# Fitting a minibinder to a Pasteurellaceae G domain-containing protein

The target is a G domain-containing protein from Pasteurellaceae, possibly one domain of a longer chain, and the binder is an 89-residue miniprotein. All structures and outcomes described here are model predictions, not experimental results.

Target sequence: MKKVIIGFYGAANNGKTNSLNELINFFDHSKNPNNFSNKDKLECFDYNGIKLGITTDGDYKETISQNIQTLIKKKCDIIVTACRTKGETHDAINSYKKDYDIHYITCPYLYGVEGSQPNEEKLKKLYFSSAVFVKSYIDQLLK

Starting binder sequence: MSVTVELEKDENGIEYLAKLIEDREDGRVKIEIIVSKDGEVVINTGFSIPADASPEEIVYLRLKGLLEEGIIFGIKNVEKLVEKFKEAR

Backbone model:
Amino acid sequence: MKKVIIGFYGAANNGKTNSLNELINFFDHSKNPNNFSNKDKLECFDYNGIKLGITTDGDYKETISQNIQTLIKKKCDIIVTACRTKGETHDAINSYKKDYDIHYITCPYLYGVEGSQPNEEKLKKLYFSSAVFVKSYIDQLLK
Amino acid sequence: MSVTVELEKDENGIEYLAKLIEDREDGRVKIEIIVSKDGEVVINTGFSIPADASPEEIVYLRLKGLLEEGIIFGIKNVEKLVEKFKEAR
């Protein structure tokens, strides 16, 4: 299986961390106490014969580069990282294109009605749906 | 090149638009999914994947997930919607 980096991108406060925390929950069978923290996470899991890395801190290229290198050192075959919609964080991820297939998935944007904020219950379901989608996407890569 | 497909418009005024854009410089396919109600965008999501991937399967997985979580509704058969996208491509 070719190695993959998935950039999960969106604007600040667009639900990237919430969605990727939901994704981490699908793989964390140990109930790791760090998953109760609101701090940014970097986790590596054994899943279906591969190593899967997930990192939630995606605002700055330096942080993304450090986290990707950490997950590479842990021999992750698939890396999921938050990032911004474009700019330097995409450049950092794209720099690995020689050795990795680079994929991007939007953090979905839910619009409010006539300037109102989106419904919070619907946002929570969207975060969960996004995590389910990313997991299913990973499963397709493994087939 | 780009291909735009309106996947479904239901009786409640909900529309699903999938747009596929090939980026030959990067060897990528960009897919944009837009869900609208009464002409106003409700959800915008998408993917940018290698050109040799199966965009139809990825669209299916995303739409099915949105429907199963009750974020969108009115789609009777996601497979038929994806077949329209595949045929238009």

The binder's fourth strand lies along the target's Y104 to Y111 segment, with V42, N44, G46 and S48 forming backbone hydrogen bonds to it. The binder's first helix rests against a target helix, bringing I58, L61 and R62 onto target F133. Each round alters the reference, meaning the best design so far, and is compared with it.

## Round 1: P55->I and G65->A

These two substitutions in the binder's first helix are predicted to be advantageous. G65 offers only a backbone hydrogen bond to target S129, whereas alanine packs against target S129, V132 and F133. Position 55 has no lasting contact before or after. The new methyl group may fill a small gap, and either change could steady the helix, so the credit cannot be divided. Both enter the reference.

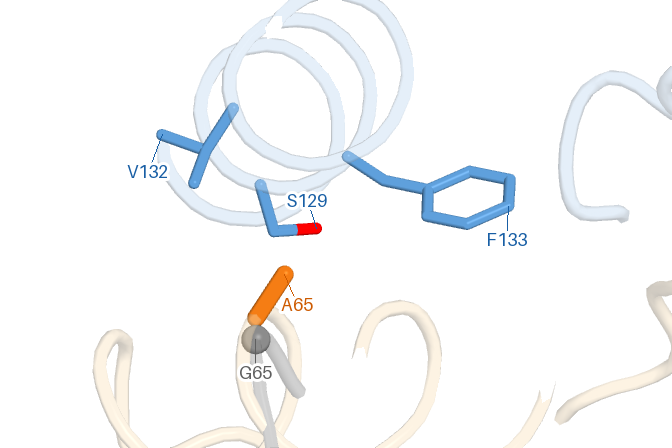
G65->A beside target S129, V132 and F133, with the old side chain gray, the new one orange and target residues blue. Here and below, any dashes link polar atoms that lie close in one sampled model; the discussion ignores those that don't recur across predictions.

## Round 2: I49->V and L61->F

The modelled interaction gets much weaker. On the binder's fourth strand, position 49 trades target H103 for Y137. In the helix, L61 fits against target F133, S136 and Q140, but phenylalanine only grazes F133 and Q140, and binder R62 loses its hydrogen bonds to target S129. A rigid ring may suit this site poorly, although the valine could also contribute. Neither is kept.

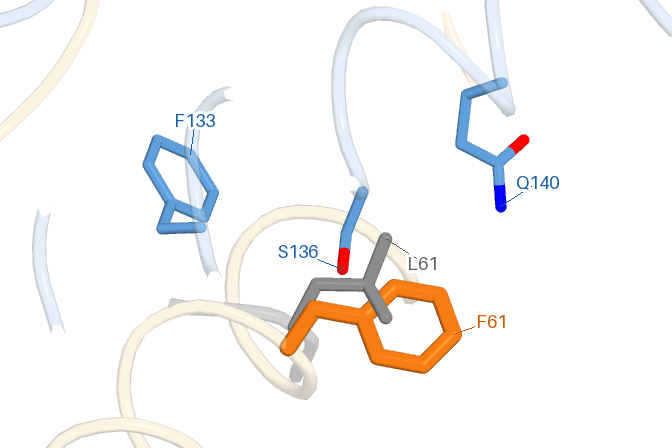
L61->F with target F133, S136 and Q140.

## Round 3: P50->F

This variant scores far below the reference and is discarded. P50, at the end of the binder's pairing strand, rests on target H103, while phenylalanine lies against target D101 instead. An acidic residue is an unpromising partner for a greasy ring, and proline's compact shape and restricted backbone may also matter.

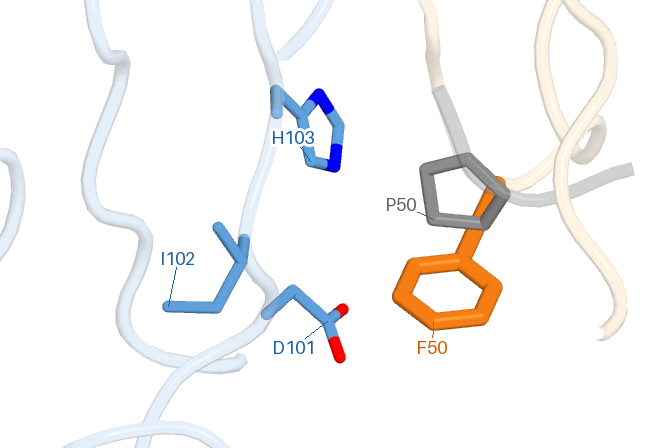
P50->F with target D101, I102 and H103.

## Round 4: R62->K

Lysine is predicted to be tolerated. The binder's helical R62 hydrogen-bonds to the side chain and backbone of target S129 and packs on target F133. Lysine retains only the packing, suggesting that the long aliphatic stem counts for more than those hydrogen bonds. With no gain, arginine stays.

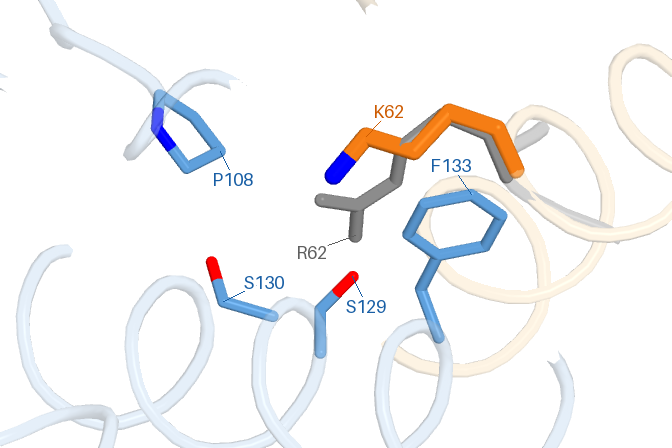
R62->K with target P108, S129, S130 and F133.

## Round 5: E57->D

The calculation shows no real preference. E57, in the binder's first helix, just brushes target Q140, and the shorter aspartate makes no lasting contact. The charge is conserved and there seems little to lose at this stage. The reference keeps glutamate.

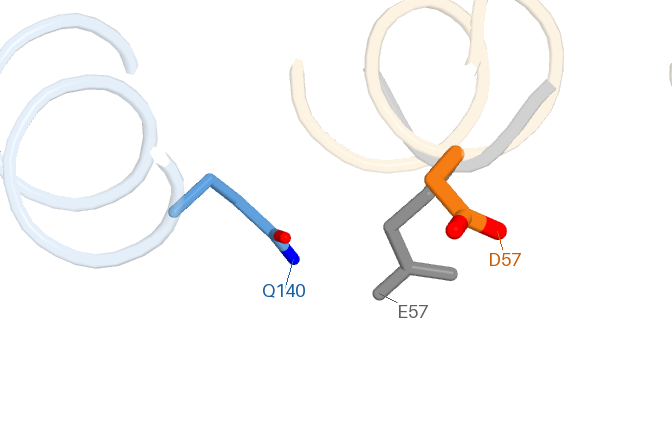
E57->D with target Q140.

## Round 6: A53->L

This substitution is predicted to boost binding greatly. A53, in the loop between the binder's pairing strand and first helix, has no steady partner. Leucine reaches target L141, and binder F47 regains a contact with target F133 that was lost in round 1. The longer side chain probably extends the hydrophobic interface over a previously uncovered patch. L53 joins I55 and A65 in the reference.

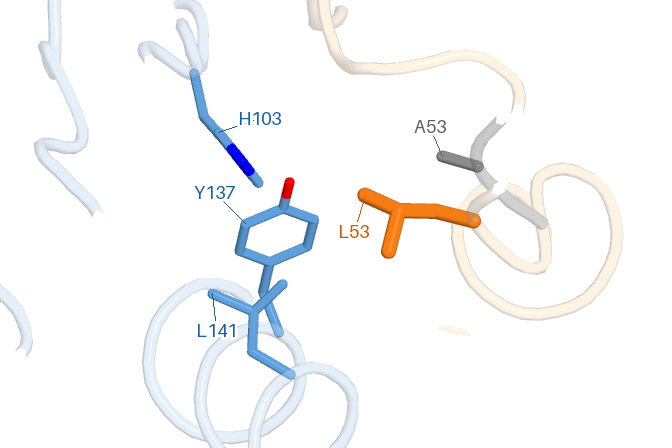
A53->L with target H103, Y137 and L141.

## Round 7: V42->F

The variant scores level with the reference. Both residues hold the binder strand to target Y111 through the backbone. Phenylalanine adds packing on target L110, but binder T45 loses its hydrogen bond to target T106 and F47 slips off target F133. The gains and losses may cancel, and valine remains.

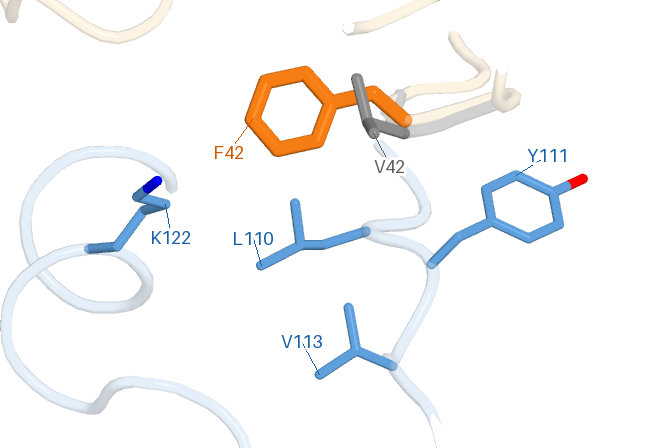
V42->F with target L110, Y111, V113 and K122.

## Round 8: V41->K and L66->F

Together these are predicted to be tolerated. Lysine on the binder strand packs on target Y111 as valine does, presumably through its methylene groups. In the helix, L66 scarcely reaches target L126 and S129, while phenylalanine packs on target P108 and L126. The added contact brings no net benefit in this pairing, and neither change is adopted.

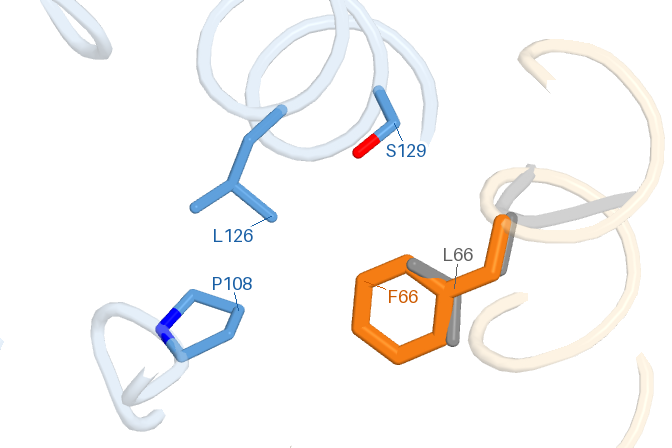
L66->F with target P108, L126 and S129.

## Round 9: F47->A

Alanine is predicted to diminish binding. F47 projects from the binder strand onto target I105 and F133, bridging the target's strand and helix. Alanine makes only glancing contacts, while binder I49 loses target Y137 and L61 loses target Q140. Removing the ring probably leaves a cavity and loosens the surrounding packing. F47 is retained.

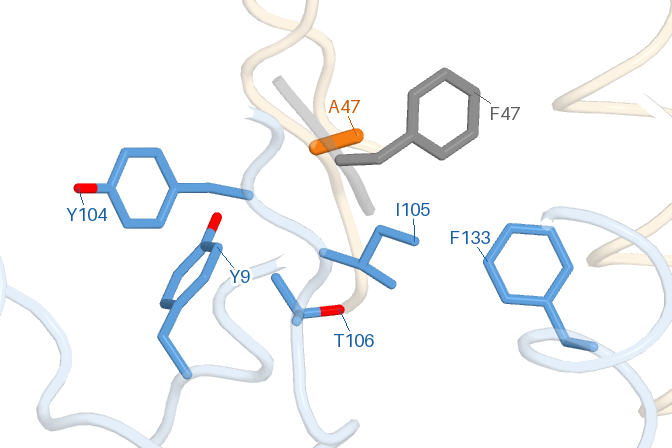
F47->A with target Y9, Y104, I105, T106 and F133.

## Round 10: S48->N

The modelled interaction is essentially unchanged. Serine and asparagine both pair with target Y104 through the backbone of the binder strand. Such bonding needs no particular side chain, which may explain why this modest polar exchange passes unnoticed. Serine stays.

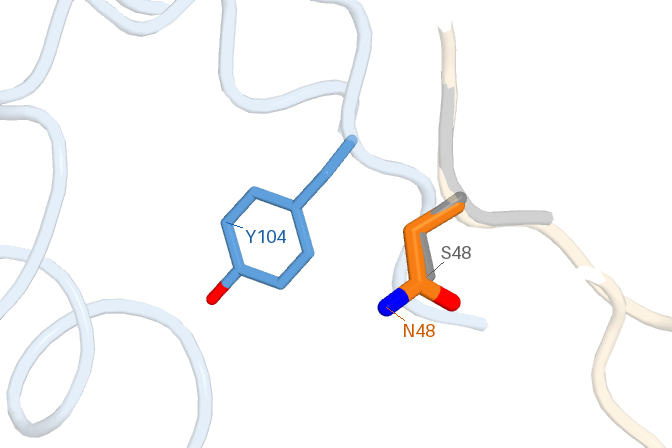
S48->N with target Y104.

## Round 11: E69->R

The charge reversal is disfavored by the calculation. Either residue packs from the binder's helix onto target F128 and S129, so the contacts do not explain the decline. Repulsion between arginine and the nearby target K125 is one possibility. The reference keeps E69.

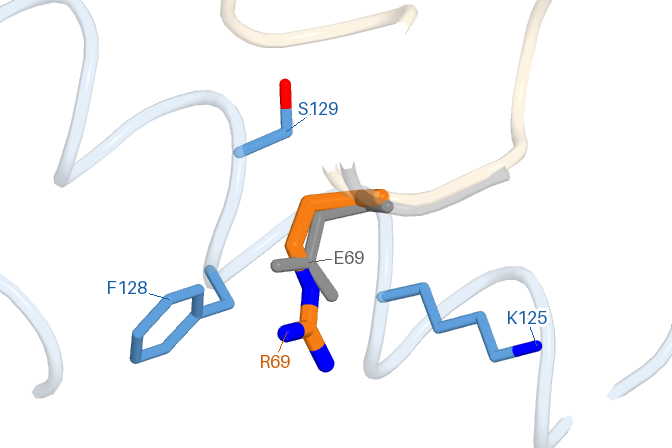
E69->R with target K125, F128 and S129.

## Round 12: G46->S and S48->N

This pair is predicted to be severely damaging. Both binder positions keep their strand pairing and add hydrogen bonds, S46 to target Y9 and T106, and N48 to target Y104 and Y137. Elsewhere, binder R28 and T45 lose their bonds to the backbone of target I102 and T106, and V41 leaves target Y111.

Since S48->N alone is neutral, the cost arises from adding the serine, perhaps because the two changes together shift the strand. New hydrogen bonds need not make a better interface. The pair is dropped.

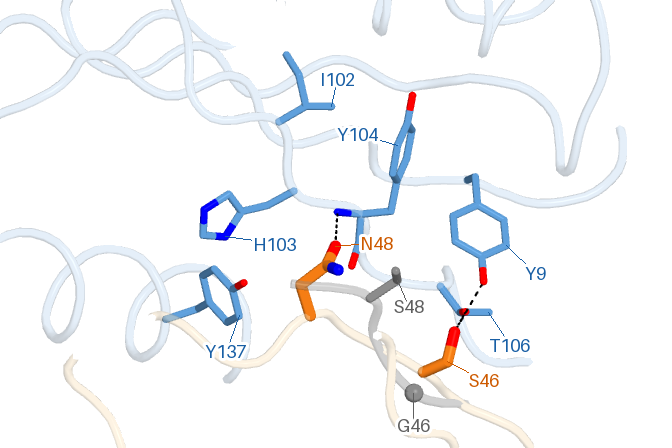
G46->S and S48->N with target Y9, I102, H103, Y104, T106 and Y137.

## Round 13: Y16->F and L53->A

The double variant scores below the reference. Y16, on the binder's second strand, only skims target K122, and phenylalanine has no steady partner. Restoring alanine in the loop gives up target L141, and binder F47 again loses target F133. This reverses round 6, making the missing leucine the likely cause, although Y16->F is not tested alone. Both are set aside.

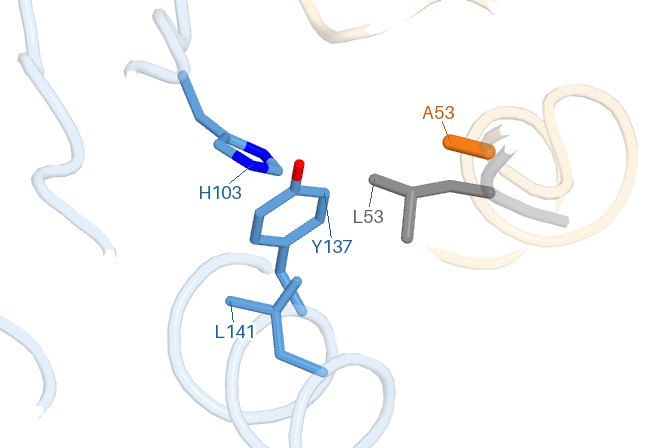
L53->A with target H103, Y137 and L141.

## Round 14: N44->V and I58->F

Here the modelled interaction gets weaker. Valine preserves the binder strand's backbone bond to target Y109 and its packing on target Y111. In the helix, replacing I58 with phenylalanine keeps target Y137 but exchanges F133 for Q140. Binder F47, I49 and L53 also lose target F133, Y137 and L141, respectively. The ring may be prying this hydrophobic cluster apart, though valine cannot be cleared. The reference stands.

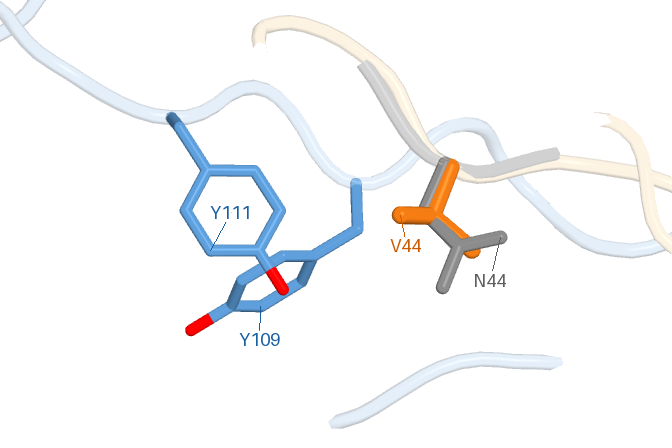
N44->V with target Y109 and Y111.

## Round 15: N44->S and T45->Q

The calculation strongly disfavors these neighboring strand substitutions. Binder S44 still pairs with target Y109 but no longer packs on target Y111. Q45, like threonine, bonds to the backbone of target T106 and packs on P108. Such small contact changes hardly explain so large a fall, although losing threonine's branched, strand-favoring side chain may contribute. Neither is carried forward.

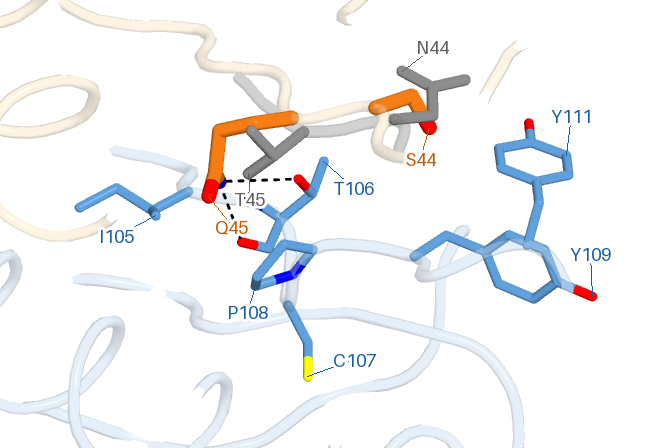
N44->S and T45->Q with target I105, T106, C107, P108, Y109 and Y111.

## Round 16: S48->K and L61->F

This combination is predicted to diminish binding sharply. Binder K48 maintains strand pairing with target Y104. F61 packs on target F133 and Q140 but misses S136, which leucine reaches, while binder R28, F47 and I49 lose target I102, F133 and H103, respectively. L61->F also features in the steep decline of round 2, casting suspicion on the ring without isolating it. S48 and L61 remain.

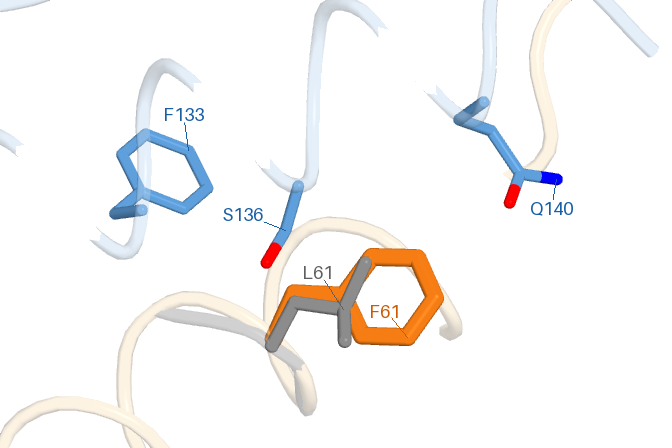
L61->F with target F133, S136 and Q140.

## Round 17: T45->S and A65->R

The result scores well below the reference, a large loss. Serine on the binder strand keeps target P108 but loses threonine's bond to the T106 backbone. In the helix, arginine packs only on target V132, giving up alanine's contacts with S129 and F133, and binder L61 loses target S136. Arginine may be too long for the space between the helices, though either substitution could be responsible. Both are discarded.

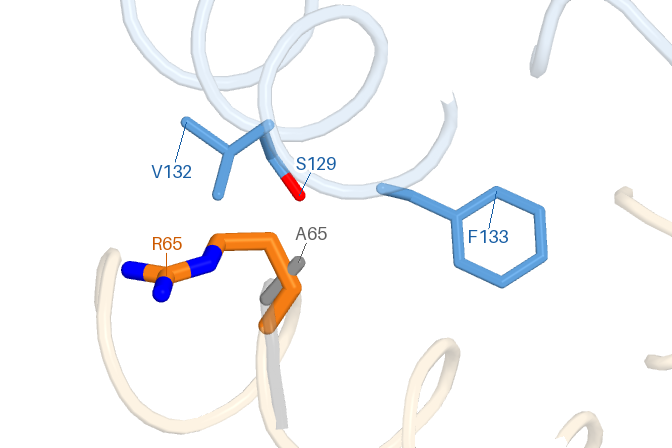
A65->R with target S129, V132 and F133.

## Round 18: E40->K and G46->S

These strand substitutions are predicted to be tolerated. Binder position 40 has no steady target contact with either charge. S46 reproduces glycine's backbone bonds to target T106, without the extra side-chain bonds of round 12. Serine can apparently fit here, so that earlier loss probably reflects its combination with N48. The reference is unchanged.

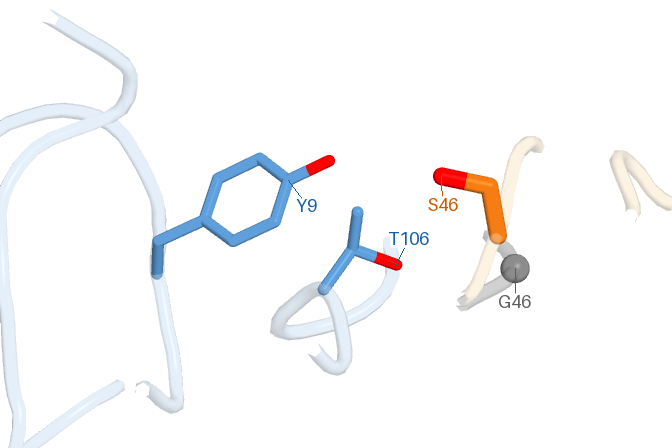
G46->S with target Y9 and T106.

## Round 19: L61->R and L66->V

These helix substitutions are predicted to be highly damaging. The model cannot place this binder reliably, so its new contacts cannot be interpreted. In the reference, L61 packs on target F133, S136 and Q140, whereas L66 only brushes target L126 and S129. A charge at the closely packed position 61 is a plausible cause, but the smaller valine might also unsettle the binder's helix. Neither is kept.

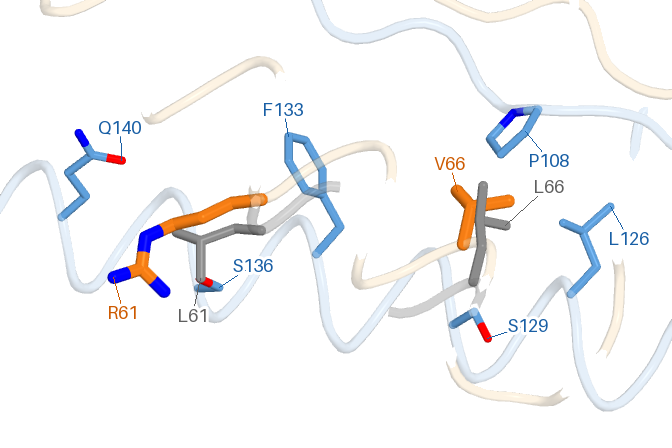
L61->R and L66->V with target P108, L126, S129, F133, S136 and Q140.

## The resulting design

The best design overall is the reference from round 6, carrying A53->L, P55->I and G65->A. It scores far above the starting binder, and its predicted interface is confident.

Final binder sequence: MSVTVELEKDENGIEYLAKLIEDREDGRVKIEIIVSKDGEVVINTGFSIPADLSIEEIVYLRLKALLEEGIIFGIKNVEKLVEKFKEAR

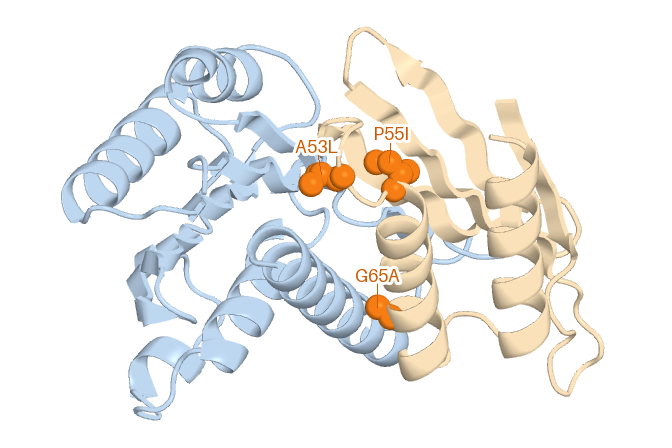
The whole final complex, with the target pale blue, the binder pale orange and side chains that differ from the start as orange spheres.

## What the target wants from a binder

The predictions favor a strand paired with the target's Y104 to Y111 segment, backed by hydrophobic packing along the target helix from S129 to L141. Binder positions 42, 44, 46 and 48 supply the backbone bonds. Of these, 42, 46 and 48 accept some side-chain variation, although individually plausible changes can combine badly, as S46 and N48 do. N44 and T45 are safest retained, since every pair altering either scores lower.

The clearest side-chain preferences, each supported by a single substitution, are a large hydrophobic ring at binder 47 against target I105 and F133, proline at 50 against target H103, and leucine at 53 to reach target L141. Paired substitutions give less certain support to branched aliphatic residues at 58 and 61 and a small alanine at 65, all around target F133. Position 62 accepts either arginine or lysine, while 69 favors glutamate over arginine.

The calculations argue against shrinking F47 or L53 to alanine, placing phenylalanine at 50, or reversing the charge at 69. They also caution against aromatic rings at 58 and 61 and arginine at 61 or 65. Overall, they favor covering the target's hydrophobic surface with side chains that fit without displacing their neighbors.